Substitutions in an antibody Fv against an excisionase family DNA binding domain-containing protein

Target sequence: MKIATIKREPEDMVYTVEEVATIMRASKQYVYTLINANQIRMLKIPHTRIRKSELERFFRDNEGKDLTNPNEPKDIVI

Starting Fv: VH: QVQLQQSGPELEKPGASVKISCKASGYSTLGYIMNWVKQSHGKSLEWIGLITTLKGKTSYNQKFRGKATLTVDKSSSTAYMDLLSLTSEDSAVYFCARRAMFLRYFEYWGSGTPVTVSS VL: DIELTQSPAIMSASPGEKVTMTCSASSSVKNIHWYQQKSGTSPKRWIYDTSNLASGVPGRFSGSGSGNSYSLTISSVEAEDDATYYCQQESGGIVTFGSGTKVEIK

In silico complex, binder last:
Amino acid sequence: MKIATIKREPEDMVYTVEEVATIMRASKQYVYTLINANQIRMLKIPHTRIRKSELERFFRDNEGKDLTNPNEPKDIVI
Amino acid sequence: QVQLQQSGPELEKPGASVKISCKASGYSTLGYIMNWVKQSHGKSLEWIGLITTLKGKTSYNQKFRGKATLTVDKSSSTAYMDLLSLTSEDSAVYFCARRAMFLRYFEYWGSGTPVTVSS
Amino acid sequence: DIELTQSPAIMSASPGEKVTMTCSASSSVKNIHWYQQKSGTSPKRWIYDTSNLASGVPGRFSGSGSGNSYSLTISSVEAEDDATYYCQQESGGIVTFGSGTKVEIK
Repeated sequence: MKIATIKREPEDMVYTVEEVATIMRASKQYVYTLINANQIRMLKIPHTRIRKSELERFFRDNEGKDLTNPNEPKDIVI
Repeated sequence: QVQLQQSGPELEKPGASVKISCKASGYSTLGYIMNWVKQSHGKSLEWIGLITTLKGKTSYNQKFRGKATLTVDKSSSTAYMDLLSLTSEDSAVYFCARRAMFLRYFEYWGSGTPVTVSS
Repeated sequence: DIELTQSPAIMSASPGEKVTMTCSASSSVKNIHWYQQKSGTSPKRWIYDTSNLASGVPGRFSGSGSGNSYSLTISSVEAEDDATYYCQQESGGIVTFGSGTKVEIK
């Protein structure tokens, strides 16, 4: 039973809310606020997860914005 | 651990231009915001401007428009600042300072690049 | 632009003394951040979001304040605290710094 495989970490494609909060230097509560404001999309499998590609999309789309209030994004770099 | 390595000291004549580099010790697919700060002779710090590393968008302190130009090279993880039309008032130490996209403070500072403009 | 006024510009202290320095903003700001800079070196992240100590900052440091009045306190200074401390804010994408408080430990 020898399968030549590239070993992959179990969550290479998804993050937990706690991991995203750590990456953002923010609280889990703030991450949930982003999700609830439809600023970042999540998966339920069955717990909340965020795809790596979605986090990358979120950072790219929101470069230069103030998202202190996720429901009222403000441009601070144009 | 992120380290920002800046190019070495510059000695220039009035009217010349100089290009200062700031190399980050790794690529980030999530991007960051590179800021530039002037410190004249150990005095207060002046913010020059910023550049976003994913889209290359810039914002400048009005005082430095036309004086400083900010660019990035994503492939080498290096940010640049060009200072144009140097005068003795441009003699200072110039720092790059990095922040994560949503933070309002600088997590990492470069080593500083002294620029001396002879009279 | 929001001006940050730091006071005092220079202070001396003996080891063990409590010192407090202030950073006053010309308009209300959300937070003040502090950097320590020793002579000949780059500034270092010291206190962020008004009251949070950066990693490695000794517990004798604290930050407080709100609105347009903020402070950095060292409860019992040590020789290694000899440095200049700068406050900083960001509003609307514009960053400003205070002029610094130089702390000399005798």

The site spans the target's helical residues I23, M24 and much of K52 to N62, along with loop residues Y15, R25, E63 to T68, and I76 to I78. HC and LC mark the antibody's heavy and light chain residues, numbered sequentially along each chain; unprefixed residues belong to the target. Every structure and outcome here comes from computation, not from measurement. Each mutant is built from and compared with the reference, the best design so far.

1. Problem: HC A100, in CDR-H3, packs against R25. Should HC A100R be avoided? Solution: Yes, predicted binding drops. The mutant has no reliable pose, but a long, positive side chain beside the target's own arginine probably brings crowding and repulsion.

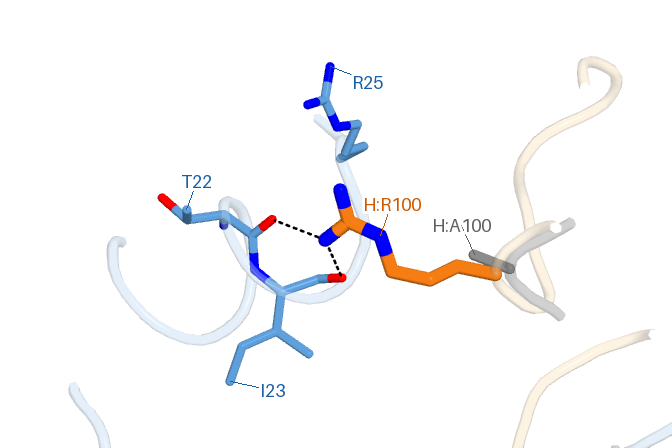
HC A100R near T22, I23 and R25, with the old side chain gray, the new one orange and target residues blue. Dashes in these pictures mark polar contacts in a single prediction; the text follows the consensus of the predictions, so the two can differ.

2. Problem: HC M101, in CDR-H3, rests against F59 and E63. True or false: HC M101P changes predicted binding very little. Solution: False; it deteriorates, and the model cannot place the antibody with confidence. Proline lacks methionine's reach and constrains the backbone, so it may both give up the packing and distort the loop.

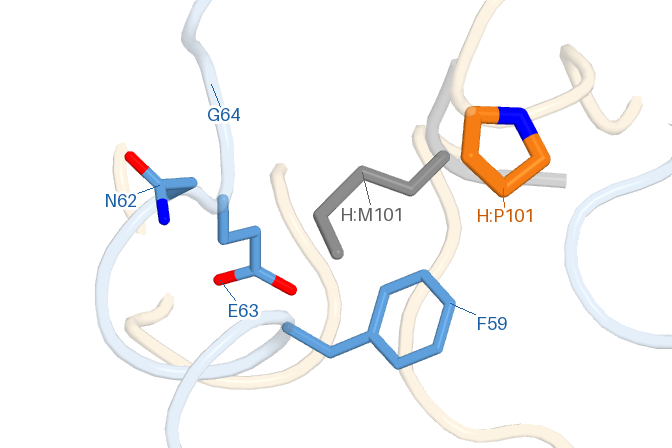
HC M101P with target residues F59, N62, E63 and G64.

3. Problem: HC L30, in CDR-H1, lies against L55, E56 and F59, while HC L103, in CDR-H3, contacts R25. Estimate whether HC L30I + HC L103Q improves, impairs or maintains binding. Solution: It likely impairs predicted binding, and the pose is uncertain. Isoleucine branches closer to the backbone and may fit the hydrophobic patch poorly, but the glutamine could equally be responsible.

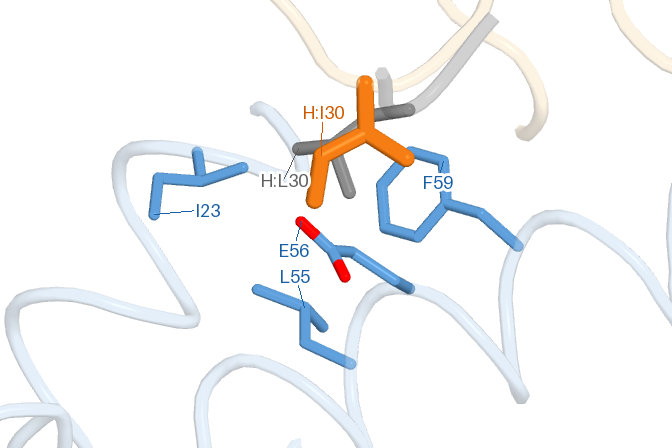
HC L30I with target residues I23, L55, E56 and F59.

4. Problem: HC Y32, in CDR-H1, only grazes E63. Does HC Y32V weaken or strengthen predicted binding? Solution: It weakens it, leaving no dependable pose. So faint a contact does not explain the loss; the ring may support the antibody's own loops.

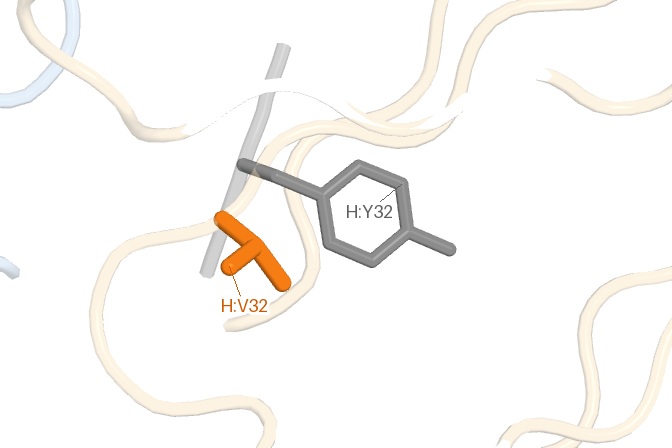
HC Y32V, with no target residue close enough to be drawn.

5. Problem: HC L30 packs against L55, E56 and F59, and LC K30, in CDR-L1, just brushes T68. Should HC L30W + LC K30R be avoided? Solution: No, the pair boosts predicted binding and becomes the reference. Tryptophan keeps the leucine's partners and adds Y15 and I23. Arginine forms a salt bridge with D66 and a hydrogen bond to T68. Wider hydrophobic coverage, the new polar contacts or both apparently outweigh a lost hydrogen bond between HC T29 and E56.

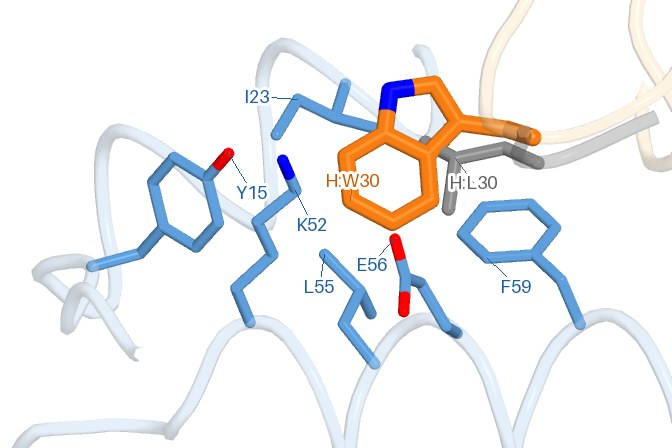
HC L30W with target residues Y15, I23, K52, L55, E56 and F59.

6. Problem: In CDR-H2, HC L54 contacts F59, R60 and E63, hydrogen bonding to E63 through its backbone, and HC S59 skims V77 and I78. HC E107, in CDR-H3, forms a salt bridge with R25. True or false: HC L54P + HC S59Y + HC E107A changes predicted binding very little. Solution: False; it deteriorates sharply, with no trustworthy pose. Proline has no backbone NH to donate and alanine cannot pair with R25. Both losses are plausible causes, though no substitution is tested alone.

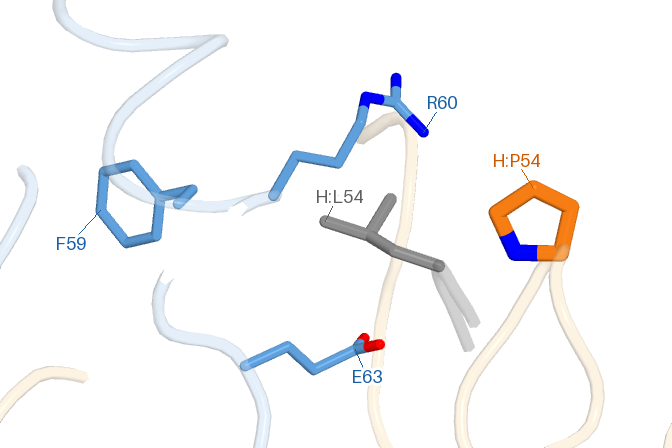
HC L54P, laid onto the reference pose, with target residues F59, R60 and E63.

7. Problem: HC W30 covers Y15, I23, L55, E56 and F59. HC K57, in CDR-H2, hardly reaches V77, and HC R104, in CDR-H3, makes a salt bridge with D66. Estimate whether HC W30I + HC K57R + HC R104L improves, impairs or maintains binding. Solution: It likely impairs it, by a large predicted margin. The pose is unresolved, but the mutant gives up both a broad aromatic surface and a charge pair, and either could matter.

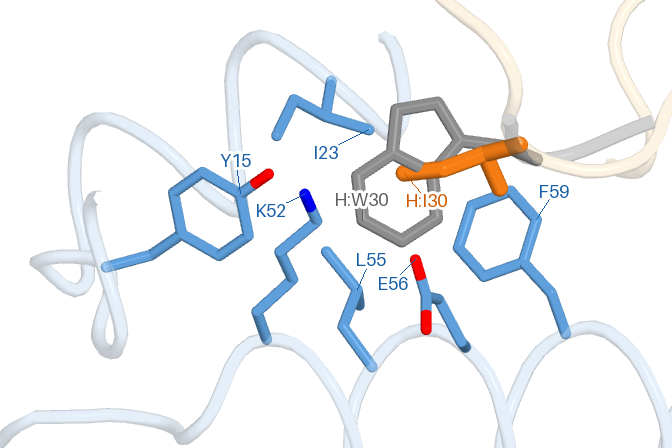
HC W30I with target residues Y15, I23, K52, L55, E56 and F59.

8. Problem: HC T52, in CDR-H2, packs against and hydrogen bonds to E63. HC M101 contacts F59 and E63, and LC G92, in CDR-L3, grazes I76. Does HC T52V + HC M101I + LC G92Y weaken or strengthen predicted binding? Solution: It weakens it greatly, and no clear pose emerges. Valine resembles threonine in shape but lacks the hydroxyl to offer E63. The branched isoleucine or bulky tyrosine may also fit badly.

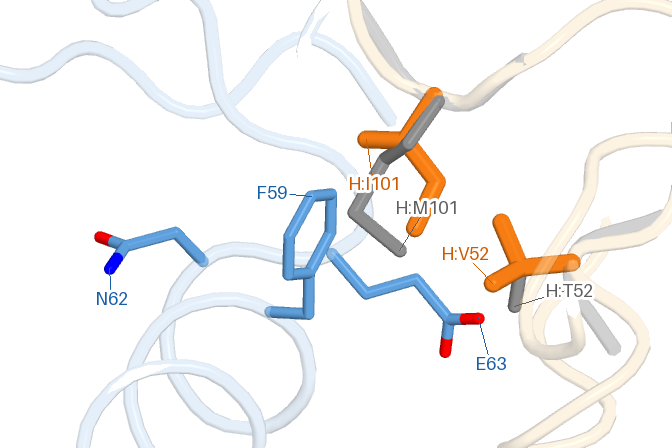
HC M101I + HC T52V, laid onto the reference pose, with target residues F59, N62 and E63.

9. Problem: In CDR-H2, the backbone of HC T53 hydrogen bonds to E63, which HC G56 only just touches. Should HC T53A + HC G56N be avoided? Solution: Yes, predicted binding drops and the placement is uncertain. Alanine could keep a backbone bond, so the contacts give no clear explanation. Either substitution might alter the turn around E63.

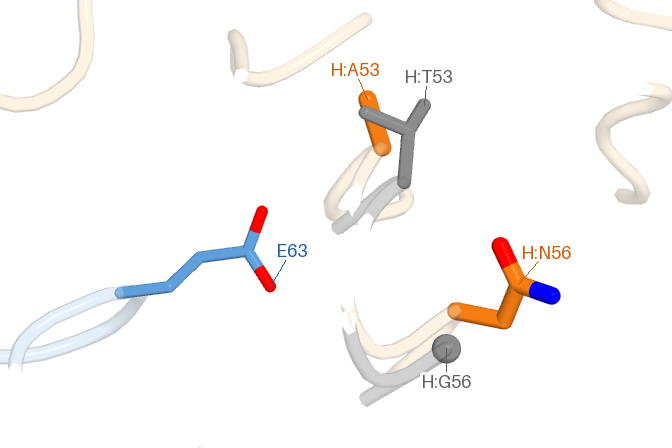
HC T53A + HC G56N with target residue E63.

10. Problem: HC W30 still spans Y15, I23, L55, E56 and F59, and HC K57 brushes V77. True or false: HC W30I + HC K57R changes predicted binding very little. Solution: False; it deteriorates, again without a reliable pose. Loss of the tryptophan's coverage is a plausible cause, though not isolated. Mutant 7 differs only by HC R104L and falls further, suggesting that the salt bridge from HC R104 to D66 contributes.

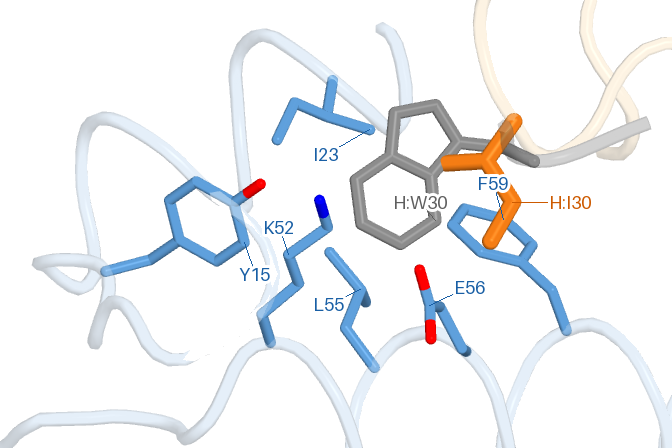
HC W30I with target residues Y15, I23, K52, L55, E56 and F59.

11. Problem: HC L103 lies against R25. Estimate whether HC L103T improves, impairs or maintains binding. Solution: It likely improves predicted binding, and this mutant becomes the reference. Threonine still packs against R25, while HC F102 loses its contact with L67, so the contacts do not explain the gain. A compact, partly polar side chain may sit more comfortably beside the arginine.

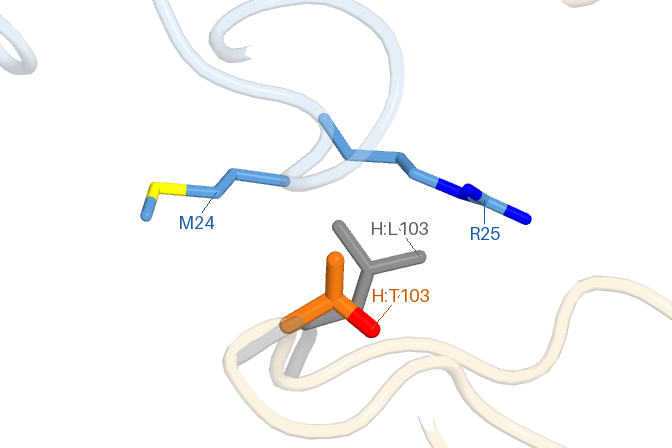
HC L103T with target residues M24 and R25.

12. Problem: LC G93, in CDR-L3, makes marginal contact with I76. Does LC G93Y weaken or strengthen predicted binding? Solution: It weakens it, and the reference stands. The tyrosine does pack against G64, I76 and I78, so added contact is not enough. In this version of the loop, replacing a flexible glycine may cost more than the ring gains.

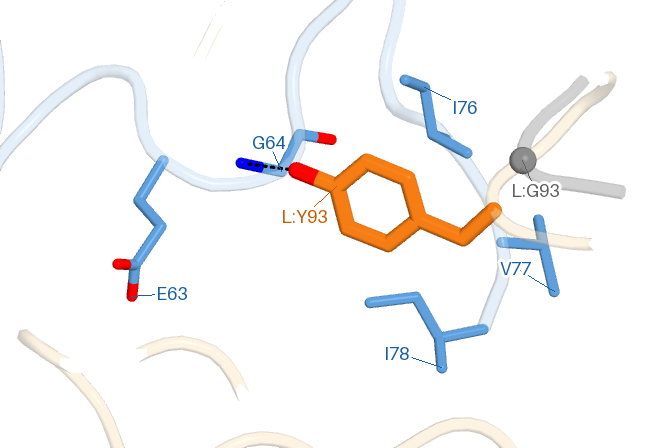
LC G93Y with target residues E63, G64, I76, V77 and I78.

13. Problem: HC L54 contacts F59, R60 and E63, with a backbone hydrogen bond to E63. Neither HC K57 nor LC S91, in CDR-L3, now touches the target steadily. Should HC L54I + HC K57L + LC S91D be avoided? Solution: No, the combination boosts predicted binding and becomes the reference. Isoleucine preserves the contacts at HC position 54, the new leucine packs against V77, and HC R104 gains a hydrogen bond to T68. The aspartate makes no steady target contact. Leucine against valine is a sensible hydrophobic match, but the credit cannot be divided.

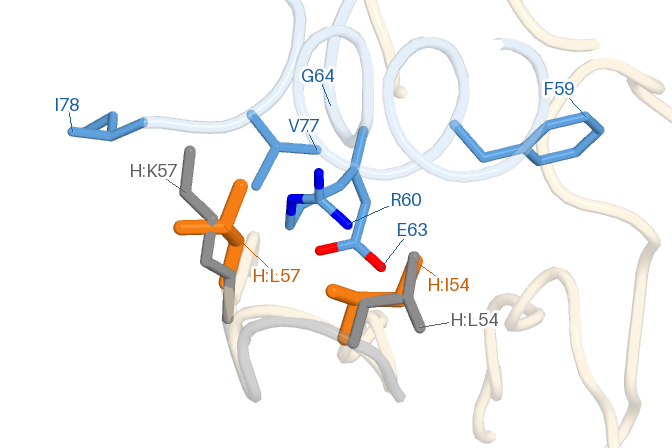
HC L54I + HC K57L with target residues F59, R60, E63, G64, V77 and I78.

14. Problem: HC W30 packs against Y15, I23, L55, E56 and F59. True or false: HC W30R changes predicted binding very little. Solution: False; it deteriorates severely. Arginine retains only I23 and F59 and forms no salt bridge with E56. This lone substitution suggests that the patch needs broad nonpolar coverage, which a slender, charged side chain cannot supply.

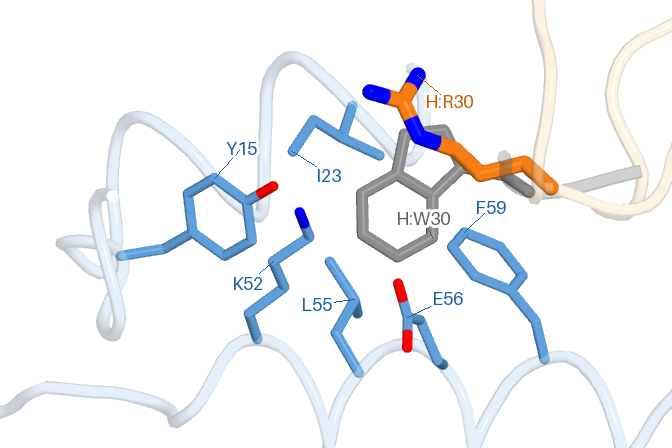
HC W30R with target residues Y15, I23, K52, L55, E56 and F59.

15. Problem: HC T58, in CDR-H2, skims V77 and I78, while LC E90 and LC G93, in CDR-L3, each graze I76. Estimate whether HC T58K + LC E90V + LC G93Y improves, impairs or maintains binding. Solution: It likely improves predicted binding, giving a new reference. The tyrosine packs against G64, I76 and I78 as in mutant 12, but now also hydrogen bonds to the G64 backbone. The lysine only brushes I78, and the valine has no steady contact. HC K55 trades a hydrogen bond to the R60 backbone for one to the E63 backbone, and HC T53 loses its bond to E63. The accompanying substitutions, or those inherited from mutant 13, may let the tyrosine settle better.

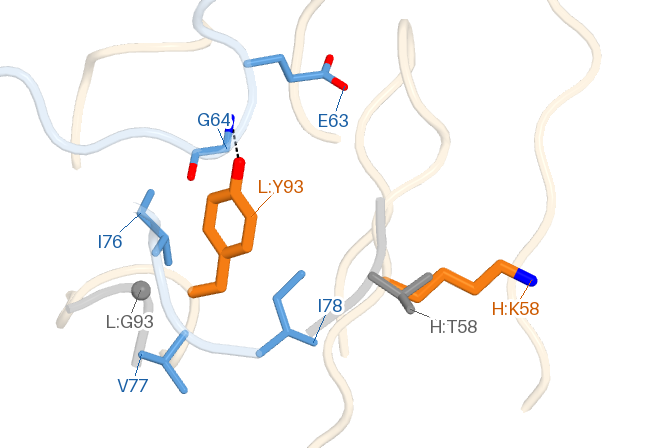
LC G93Y + HC T58K with target residues E63, G64, I76, V77 and I78.

Mutant 15 is the best design overall, with a confidently modelled interface and far better predicted binding than the start. It carries HC L30W + L54I + K57L + T58K + L103T and LC K30R + E90V + S91D + G93Y.

Final Fv: VH: QVQLQQSGPELEKPGASVKISCKASGYSTWGYIMNWVKQSHGKSLEWIGLITTIKGLKSYNQKFRGKATLTVDKSSSTAYMDLLSLTSEDSAVYFCARRAMFTRYFEYWGSGTPVTVSS VL: DIELTQSPAIMSASPGEKVTMTCSASSSVRNIHWYQQKSGTSPKRWIYDTSNLASGVPGRFSGSGSGNSYSLTISSVEAEDDATYYCQQVDGYIVTFGSGTKVEIK

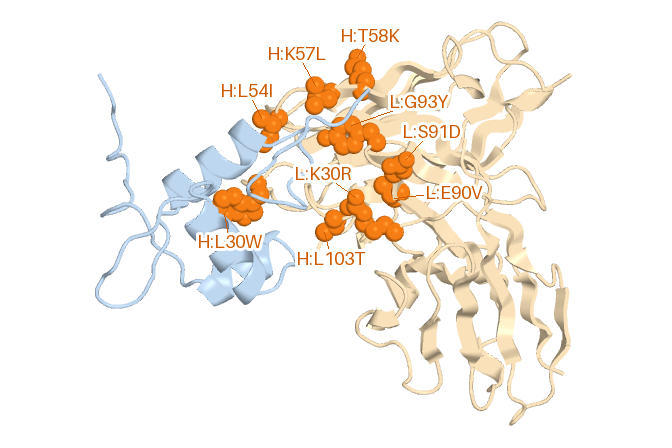
The whole final complex, with the target pale blue, the antibody pale orange and side chains that differ from the start as orange spheres.

Against this target, the predictions favor a large aromatic at HC 30, covering Y15, I23, L55, E56 and F59, with HC M101 and HC F102 also packing against F59. Around E63 they favor a hydroxyl at HC 52, backbone hydrogen bonds from HC 54 and HC 55, and an aliphatic side chain at HC 54. Arginines at HC 104 and LC 30 suit D66 and T68, while R25 is matched by glutamate at HC 107 and compact residues at HC 100 and HC 103. Tyrosine at LC 93 covers G64, I76 and I78, but is favored only alongside other substitutions.

The predictions most clearly disfavor arginine at HC 30 or HC 100, proline at HC 101 and valine at HC 32. Isoleucine at HC 30, proline at HC 54 and removal of the polar partners of E63, D66 or R25 also look unfavorable, though that evidence comes from combined substitutions.